# Shaping a nanobody against a Bacillus DUF47 family protein

The target is a DUF47 family protein from Bacillus: MDDVVKMNQFLESDLRMAIVEVICIEELARMLVRAVHEGDSERAENAIRDIRKSHNELNRLRENKRKFSDAMKIMEQSQSLTELIEKLERMF

The starting nanobody, numbered sequentially rather than by an antibody scheme: QLQLVESGGGLVQAGGSMRLSCAASGSFGFYAMGWHRQAPGKQRELVAAIGTGLTVYDDSVKGRFTISRDNTKNTVYLQMNSLKVEDTAVYYCARIKGGAFYPEYWGQGTQVTVSS

This is the structural model for those sequences.
Amino acid sequence: MDDVVKMNQFLESDLRMAIVEVICIEELARMLVRAVHEGDSERAENAIRDIRKSHNELNRLRENKRKFSDAMKIMEQSQSLTELIEKLERMF
Amino acid sequence: QLQLVESGGGLVQAGGSMRLSCAASGSFGFYAMGWHRQAPGKQRELVAAIGTGLTVYDDSVKGRFTISRDNTKNTVYLQMNSLKVEDTAVYYCARIKGGAFYPEYWGQGTQVTVSS
Repeated sequence: MDDVVKMNQFLESDLRMAIVEVICIEELARMLVRAVHEGDSERAENAIRDIRKSHNELNRLRENKRKFSDAMKIMEQSQSLTELIEKLERMF
Repeated sequence: QLQLVESGGGLVQAGGSMRLSCAASGSFGFYAMGWHRQAPGKQRELVAAIGTGLTVYDDSVKGRFTISRDNTKNTVYLQMNSLKVEDTAVYYCARIKGGAFYPEYWGQGTQVTVSS
């Protein structure tokens, strides 16, 4: 179950939310294929819009992980509190 | 328009088991479905969600609760084992719309009370 979403993309606190978005995308993809086969353009366009929303949310969650990882690297590399604060302010 | 009706709640002793059902007035075959719960004085929280083949659970219920669905009956289930007093809540069935992670439709809820 957790293997459907690579663990290193997200913070642990975001993992459940990310999995829900993946579940939503899978269901919407099935709906899109059916709508295309039936010639239901409105339902197909709605599915595409909703997939984009879920994809955007996944990207936002991935960005949380990237920001955390970058901050940890800065903490490990900084030689002083002043240097640390300056570097972190540039990130955020 | 989809209507969701939860059933199966009630009073149960800690350590016991209970199965909740959620009947839908229409098809939910291509939708993510979920169970949420709201304890007194707390916000409603996701307990479990299910799609066609994937499930996800809140950490507090993993290993104790199982979500399942039967699309031929338009029904979603929540099997709850090893119940604890902290599981006491109103349980809601929902159809989940992603992107903002908020349910699109809610049922009326069914009370689950776990006594010590």

All structures and binding effects here are computed predictions, not measurements.

## CDR1 and the neighboring loops

Is binding preserved when the binder's phenylalanine 30 goes to asparagine and glycine 98 to isoleucine? No, predicted binding falls sharply, and the starting sequence remains the working design. Phe30 in CDR1 rests against the target's Arg30, Met31 and Arg34, while Gly98 in CDR3 grazes its Glu21, Cys24 and Ser54. The variant cannot be placed reliably, so lost packing and crowding are only possible explanations.

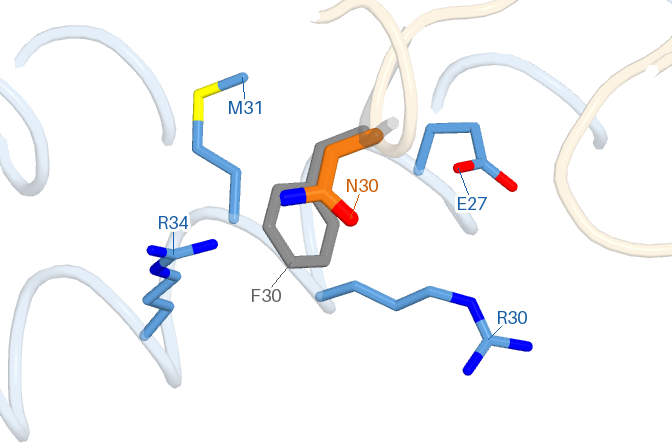
Phenylalanine 30 to asparagine, overlaid on the earlier pose near target Glu27, Arg30, Met31 and Arg34, with the old side chain gray, the new orange and target residues blue. Throughout, dashed lines are the polar contacts of just the one model drawn; some don't hold up in repeat predictions, and the text doesn't count them.

Could swapping phenylalanines 28 and 30 to isoleucine boost affinity? No, binding is predicted to weaken, and neither swap is kept. Position 28 has no lasting contact either way, but Ile30 holds only the target's Met31, letting go of Arg30 and Arg34. Binder Tyr31 also leaves target Met31, and binder Thr52 loses its side-chain hydrogen bond to target Glu27. Isoleucine, branched close to the backbone, may fit this patch poorly.

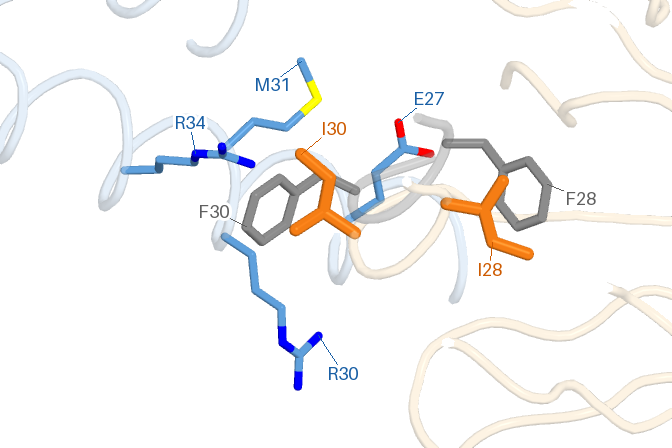
Phenylalanines 28 and 30 to isoleucine, with target Glu27, Arg30, Met31 and Arg34.

If built, would a variant taking tyrosine 31 to lysine and aspartate 58 to isoleucine beat the working design? Probably not; it is predicted to fall short and is set aside. Tyr31's packing against target Met31 gives way to a faint touch on Glu27. In CDR2, Asp58's salt bridge with target Arg16 becomes simple packing. New contacts from binder Phe30 to target Glu27 and from binder Ala100 to target Glu21 apparently do not compensate.

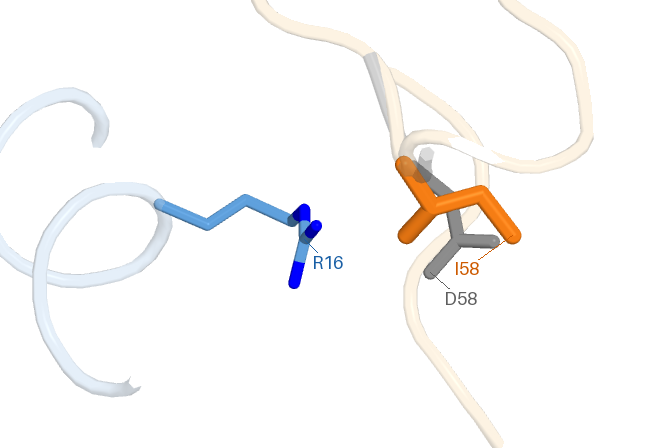
Aspartate 58 to isoleucine, with target Arg16.

Would you expect threonine 52 to serine to loosen the binder's hold? No, the modelled hold is about the same, and threonine stays. Serine retains the hydroxyl at this CDR2 position, along with hydrogen bonds to the target's Glu27 and Arg30 and packing against Arg30, so the methyl group seems dispensable. Binder Phe101 slips off target Val20 at no evident cost.

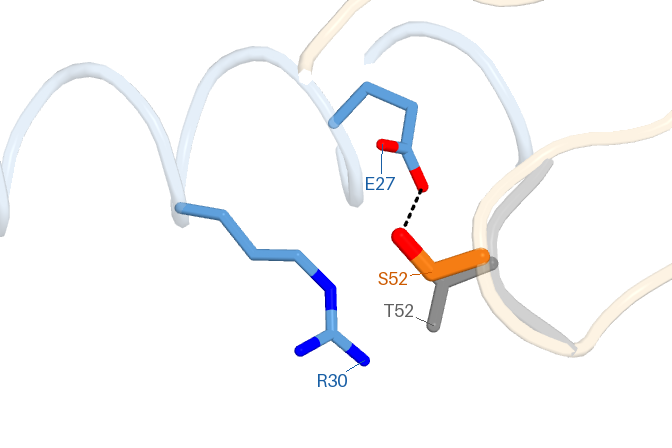
Threonine 52 to serine, beside target Glu27 and Arg30.

Should phenylalanine 30 to leucine with phenylalanine 101 to tyrosine count as a downgrade? No, it is predicted to be a lateral move, and is not adopted. Leu30 still covers the target's Arg30, Met31 and Arg34, suggesting that a suitably shaped hydrophobic group can replace the ring. In CDR3, Tyr101 keeps target Val20, adds Met17 and makes a backbone hydrogen bond to Glu21, while binder Gly99 loses its own bond to that glutamate.

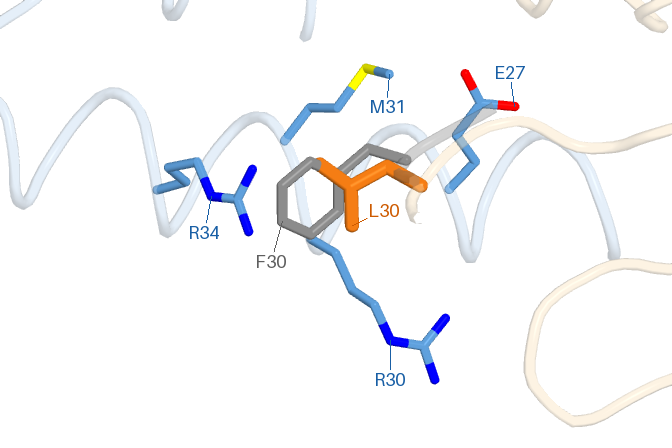
Phenylalanine 30 to leucine, with target Glu27, Arg30, Met31 and Arg34.

## CDR2 and CDR3 along the target's helices

What is the verdict on threonine 52 to glutamine with lysine 97 to tryptophan? The pair is predicted to be highly detrimental and is dropped. Thr52 hydrogen-bonds to target Glu27 and Arg30, while Lys97 in CDR3 sits near the similarly charged target Lys53. No dependable binding arrangement emerges for the variant. Glutamine may be too long or tryptophan too bulky, outweighing any relief from repulsion.

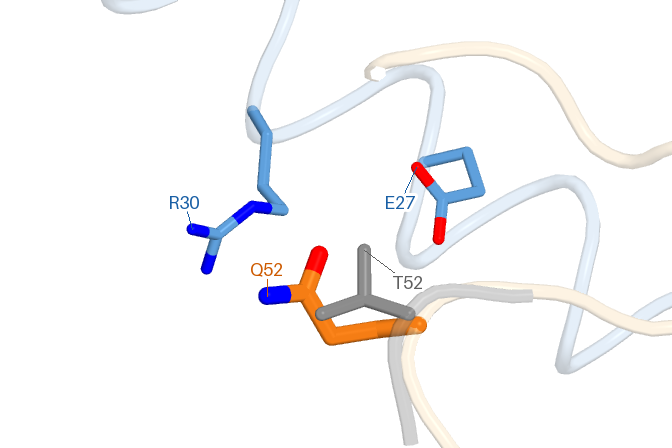
Threonine 52 to glutamine, with target Glu27 and Arg30.

Is binding preserved after swapping glycine 53 to threonine? It is predicted to be preserved and improved, and Thr53 joins the working design. Glycine makes no consistent contact from this CDR2 position, whereas threonine lies against target Glu26 and hydrogen-bonds to it. A short hydroxyl side chain suits a carboxylate, which plausibly explains the gain from this lone swap.

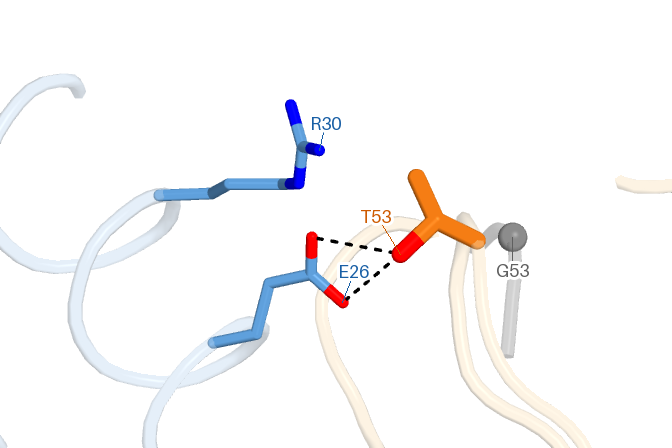
Glycine 53 to threonine, near target Glu26 and Arg30.

Could tyrosine 31 to phenylalanine with tyrosine 57 to asparagine strengthen binding? No, binding is expected to stay level, so both tyrosines remain. Phe31 still leans on target Met31, implying that the contact needs no hydroxyl. Position 57 in CDR2 only brushes target Arg16 with either side chain. Binder Phe101 again loses touch with target Val20.

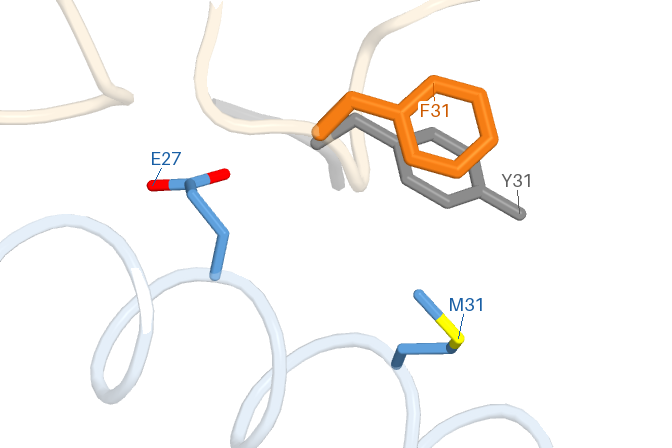
Tyrosine 31 to phenylalanine, with target Glu27 and Met31.

Would a variant taking alanine 100 to glycine and phenylalanine 101 to methionine outdo the working design? Most likely, yes, and this predicted gain carries both CDR3 swaps forward. Gly100 keeps alanine's backbone hydrogen bond to target Glu21. Met101 gives up the ring's packing against target Val20 and just skims Lys53. These contacts do not explain the improvement, and this step cannot credit either swap alone.

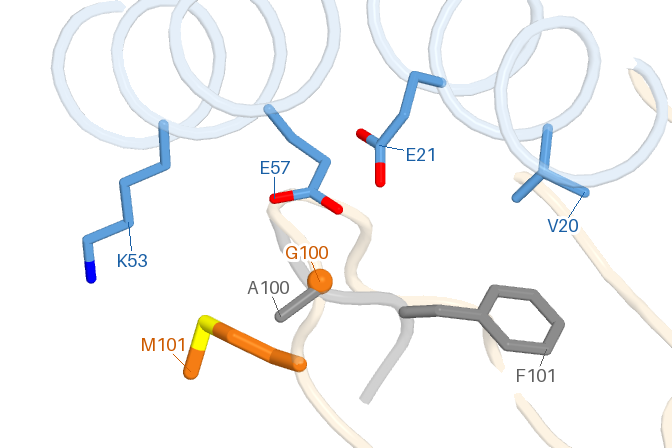
Alanine 100 to glycine and phenylalanine 101 to methionine, with target Val20, Glu21, Lys53 and Glu57.

Would you expect glycine 51 to serine with aspartate 58 to serine to loosen the hold? Yes, the predicted hold loosens greatly, and both CDR2 swaps are discarded. Gly51 lightly touches target Ile23 and Glu27, and Asp58 pairs with target Arg16, but the variant settles into no trustworthy pose. Serine might crowd the first site, and it lacks the charge for a salt bridge at the second.

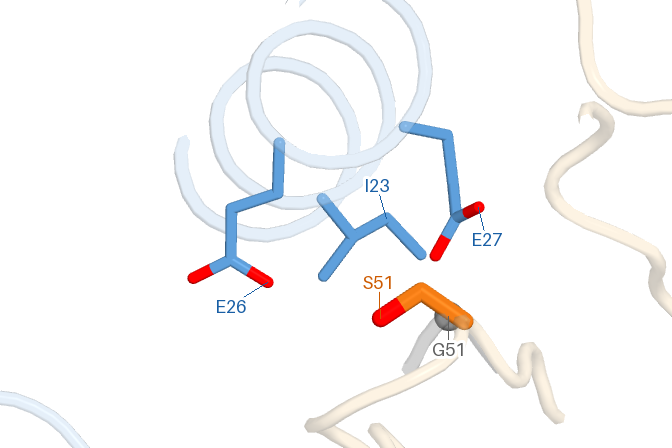
Glycine 51 to serine, near target Ile23, Glu26 and Glu27.

Is threonine 52 to serine with proline 103 to valine a downgrade? No, it is computed to be essentially a sideways step, and the working design stands. Serine again reproduces threonine's hydrogen bonding to target Glu27 and packing against Arg30. Position 103 in CDR3 has no stable contact as either proline or valine.

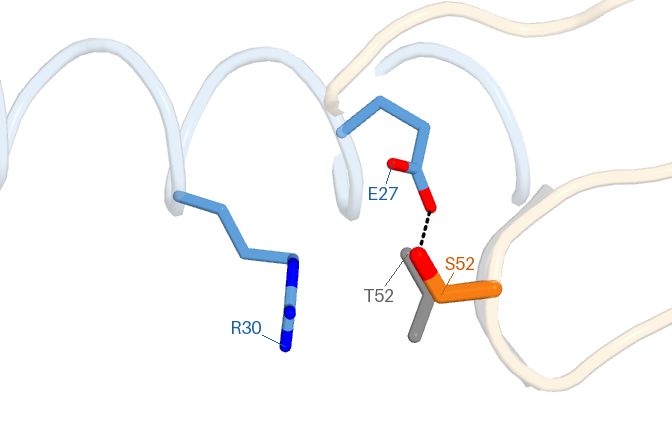
Threonine 52 to serine, with target Glu27 and Arg30.

What is the verdict on methionine 101 to glycine? The prediction is neutral, and methionine stays. Removing the side chain costs only a glancing contact with target Lys53, which suggests that Met101 contributes little directly to the interface.

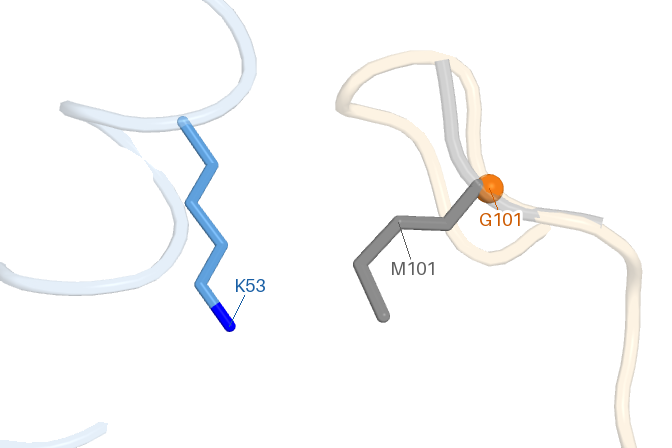
Methionine 101 to glycine, with target Lys53.

Does binding survive swapping tyrosine 57 to valine? Yes, predicted binding is essentially preserved, though the swap is not taken up. Valine, like tyrosine and asparagine, scarcely reaches target Arg16. Aromatic, polar and aliphatic residues faring alike points to a peripheral position.

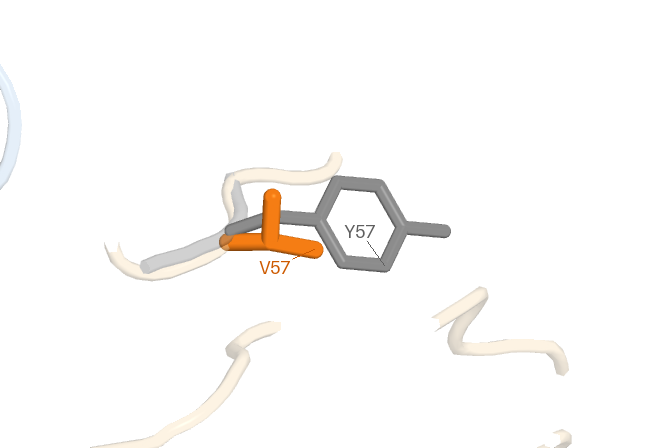
Tyrosine 57 to valine, with no target residue close enough to draw.

Could glycine 98 to histidine with glycine 99 to arginine boost affinity? No, the predicted affinity drops, so these CDR3 glycines remain. His98 trades glycine's light contacts for packing against target Asp50 and Lys53. Arg99 keeps the backbone hydrogen bond to target Glu21, loses that to Ser54 and forms a salt bridge with Glu57, while binder Lys97 pairs with target Asp50. The added contacts do not account for the decline; perhaps the loop needs backbone shapes that glycine adopts more easily.

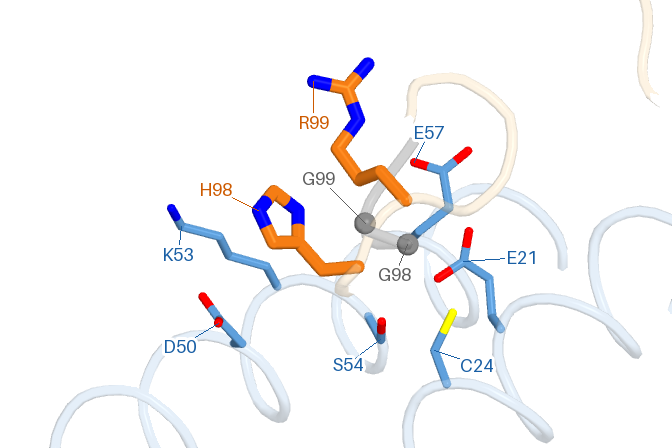
Glycine 98 to histidine and glycine 99 to arginine, with target Glu21, Cys24, Asp50, Lys53, Ser54 and Glu57.

## The target's surface from Ile23 to Arg34

Assuming the glycine 51 to asparagine variant were built, would it beat the working design? Probably not; it is predicted to fall far short, and glycine is retained. Where Gly51 skims target Ile23 and Glu27, asparagine leaves the binder without a convincing pose. This swap comes alone, so it shows that a residue with little contact can still matter. CDR2 may have no room for a side chain here, or may need glycine's flexibility.

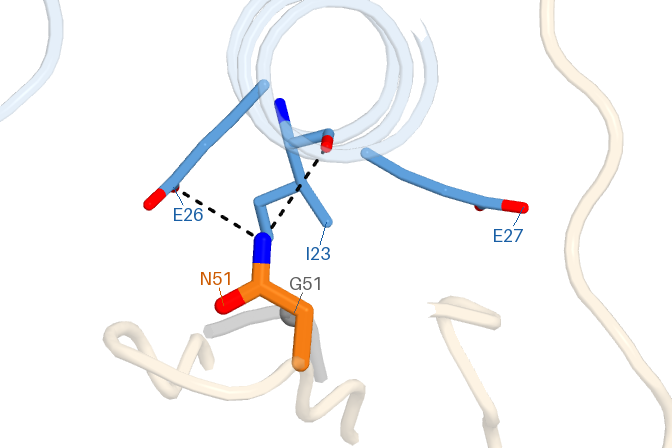
Glycine 51 to asparagine, near target Ile23, Glu26 and Glu27.

Would you expect threonine 52 to isoleucine with isoleucine 96 to arginine to loosen the grip? Yes, the modelled grip is much weaker, and neither swap is kept. Ile52 rests against target Glu26 and Arg30 but loses the hydrogen bonds to Glu27, although binder Ala32 gains a backbone bond to that glutamate. In CDR3, Arg96 grazes target Val20 and Cys24 as isoleucine does, plus Met17. The missing hydroxyl is a plausible cause, but so is a charge placed beside nonpolar residues.

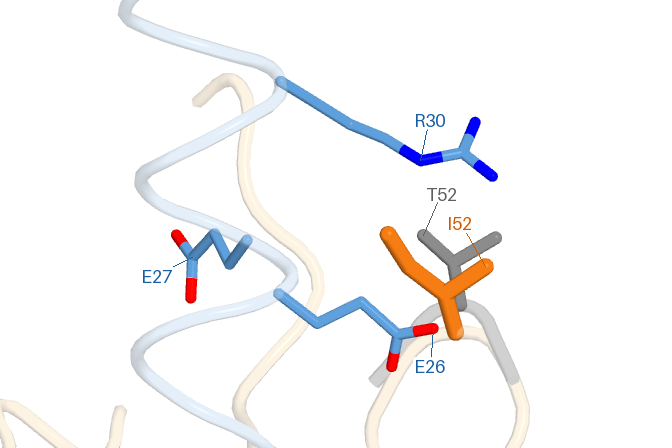
Threonine 52 to isoleucine, with target Glu26, Glu27 and Arg30.

Should phenylalanine 28 to isoleucine with glycine 29 to glutamate be considered a downgrade? No, it is a predicted upgrade, and both CDR1 swaps enter the working design. Neither original residue engages the target steadily, nor does Ile28, but Glu29 forms a salt bridge with target Arg34. That charge pairing is the likeliest explanation, though no variant tests it alone.

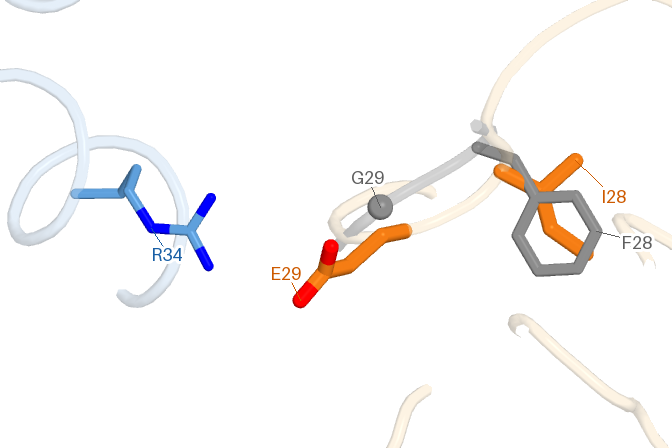
Glycine 29 to glutamate and phenylalanine 28 to isoleucine, with target Arg34.

What is the verdict on isoleucine 50 to proline? It is predicted to be detrimental, and isoleucine stays. Either residue only brushes target Ile23, but contacts shift elsewhere. Binder Thr52 exchanges its hydrogen bonds to target Glu27 for a backbone bond to Glu26, and the binder's framework Leu46 leaves target Arg16. Binder Glu29 gains a salt bridge to target Arg30, and binder Phe30 a backbone bond to target Glu27. Proline's rigid backbone may distort CDR2 by more than these gains can offset.

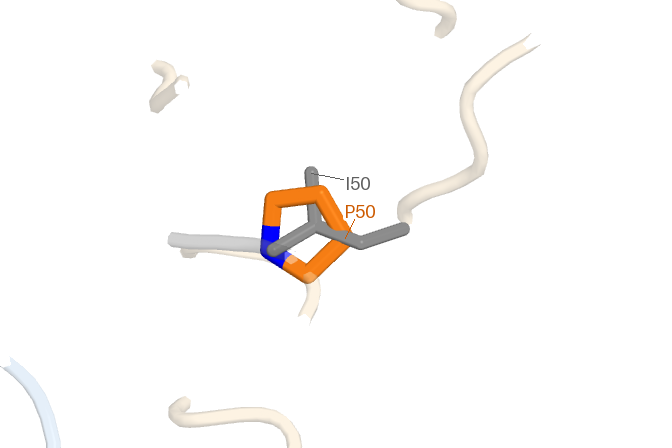
Isoleucine 50 to proline, with no target residue close enough to draw.

## The whole interface

The best design combines phenylalanine 28 to isoleucine, glycine 29 to glutamate, glycine 53 to threonine, alanine 100 to glycine and phenylalanine 101 to methionine. It is predicted to bind far better than the start, with a confidently modelled interface.

Its sequence is: QLQLVESGGGLVQAGGSMRLSCAASGSIEFYAMGWHRQAPGKQRELVAAIGTTLTVYDDSVKGRFTISRDNTKNTVYLQMNSLKVEDTAVYYCARIKGGGMYPEYWGQGTQVTVSS

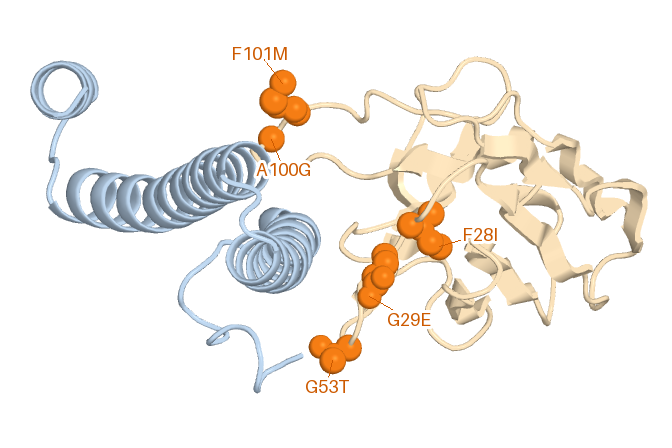
The final complex, with the target pale blue, the binder pale orange and side chains that differ from the start as orange spheres.

The predictions favor a binder that meets this target's helical glutamates with hydrogen bonds. That means threonine or serine at binder position 52 for target Glu27, threonine at 53 for target Glu26, and the backbone of a glycine-rich CDR3 at 99 and 100 for target Glu21. The target's Arg34 and Arg16 appear to suit acidic partners at binder positions 29 and 58, though neither position is changed in isolation.

The favored designs also supply hydrophobic packing: phenylalanine or leucine at 30 and an aromatic ring at 31 around target Met31, with binder Leu46, Leu54 and Val56 covering the target's Val4, Arg16, Ile19 and Ile23. Binder positions 57, 101 and 103 look tolerant.

The predictions argue most directly against asparagine in place of the binder's Gly51 and against proline at 50. Paired swaps also caution against serine at 51, asparagine or isoleucine at 30, losing the hydroxyl at 52 or the charge at 58, and larger side chains at 96 through 99, even when they add contacts.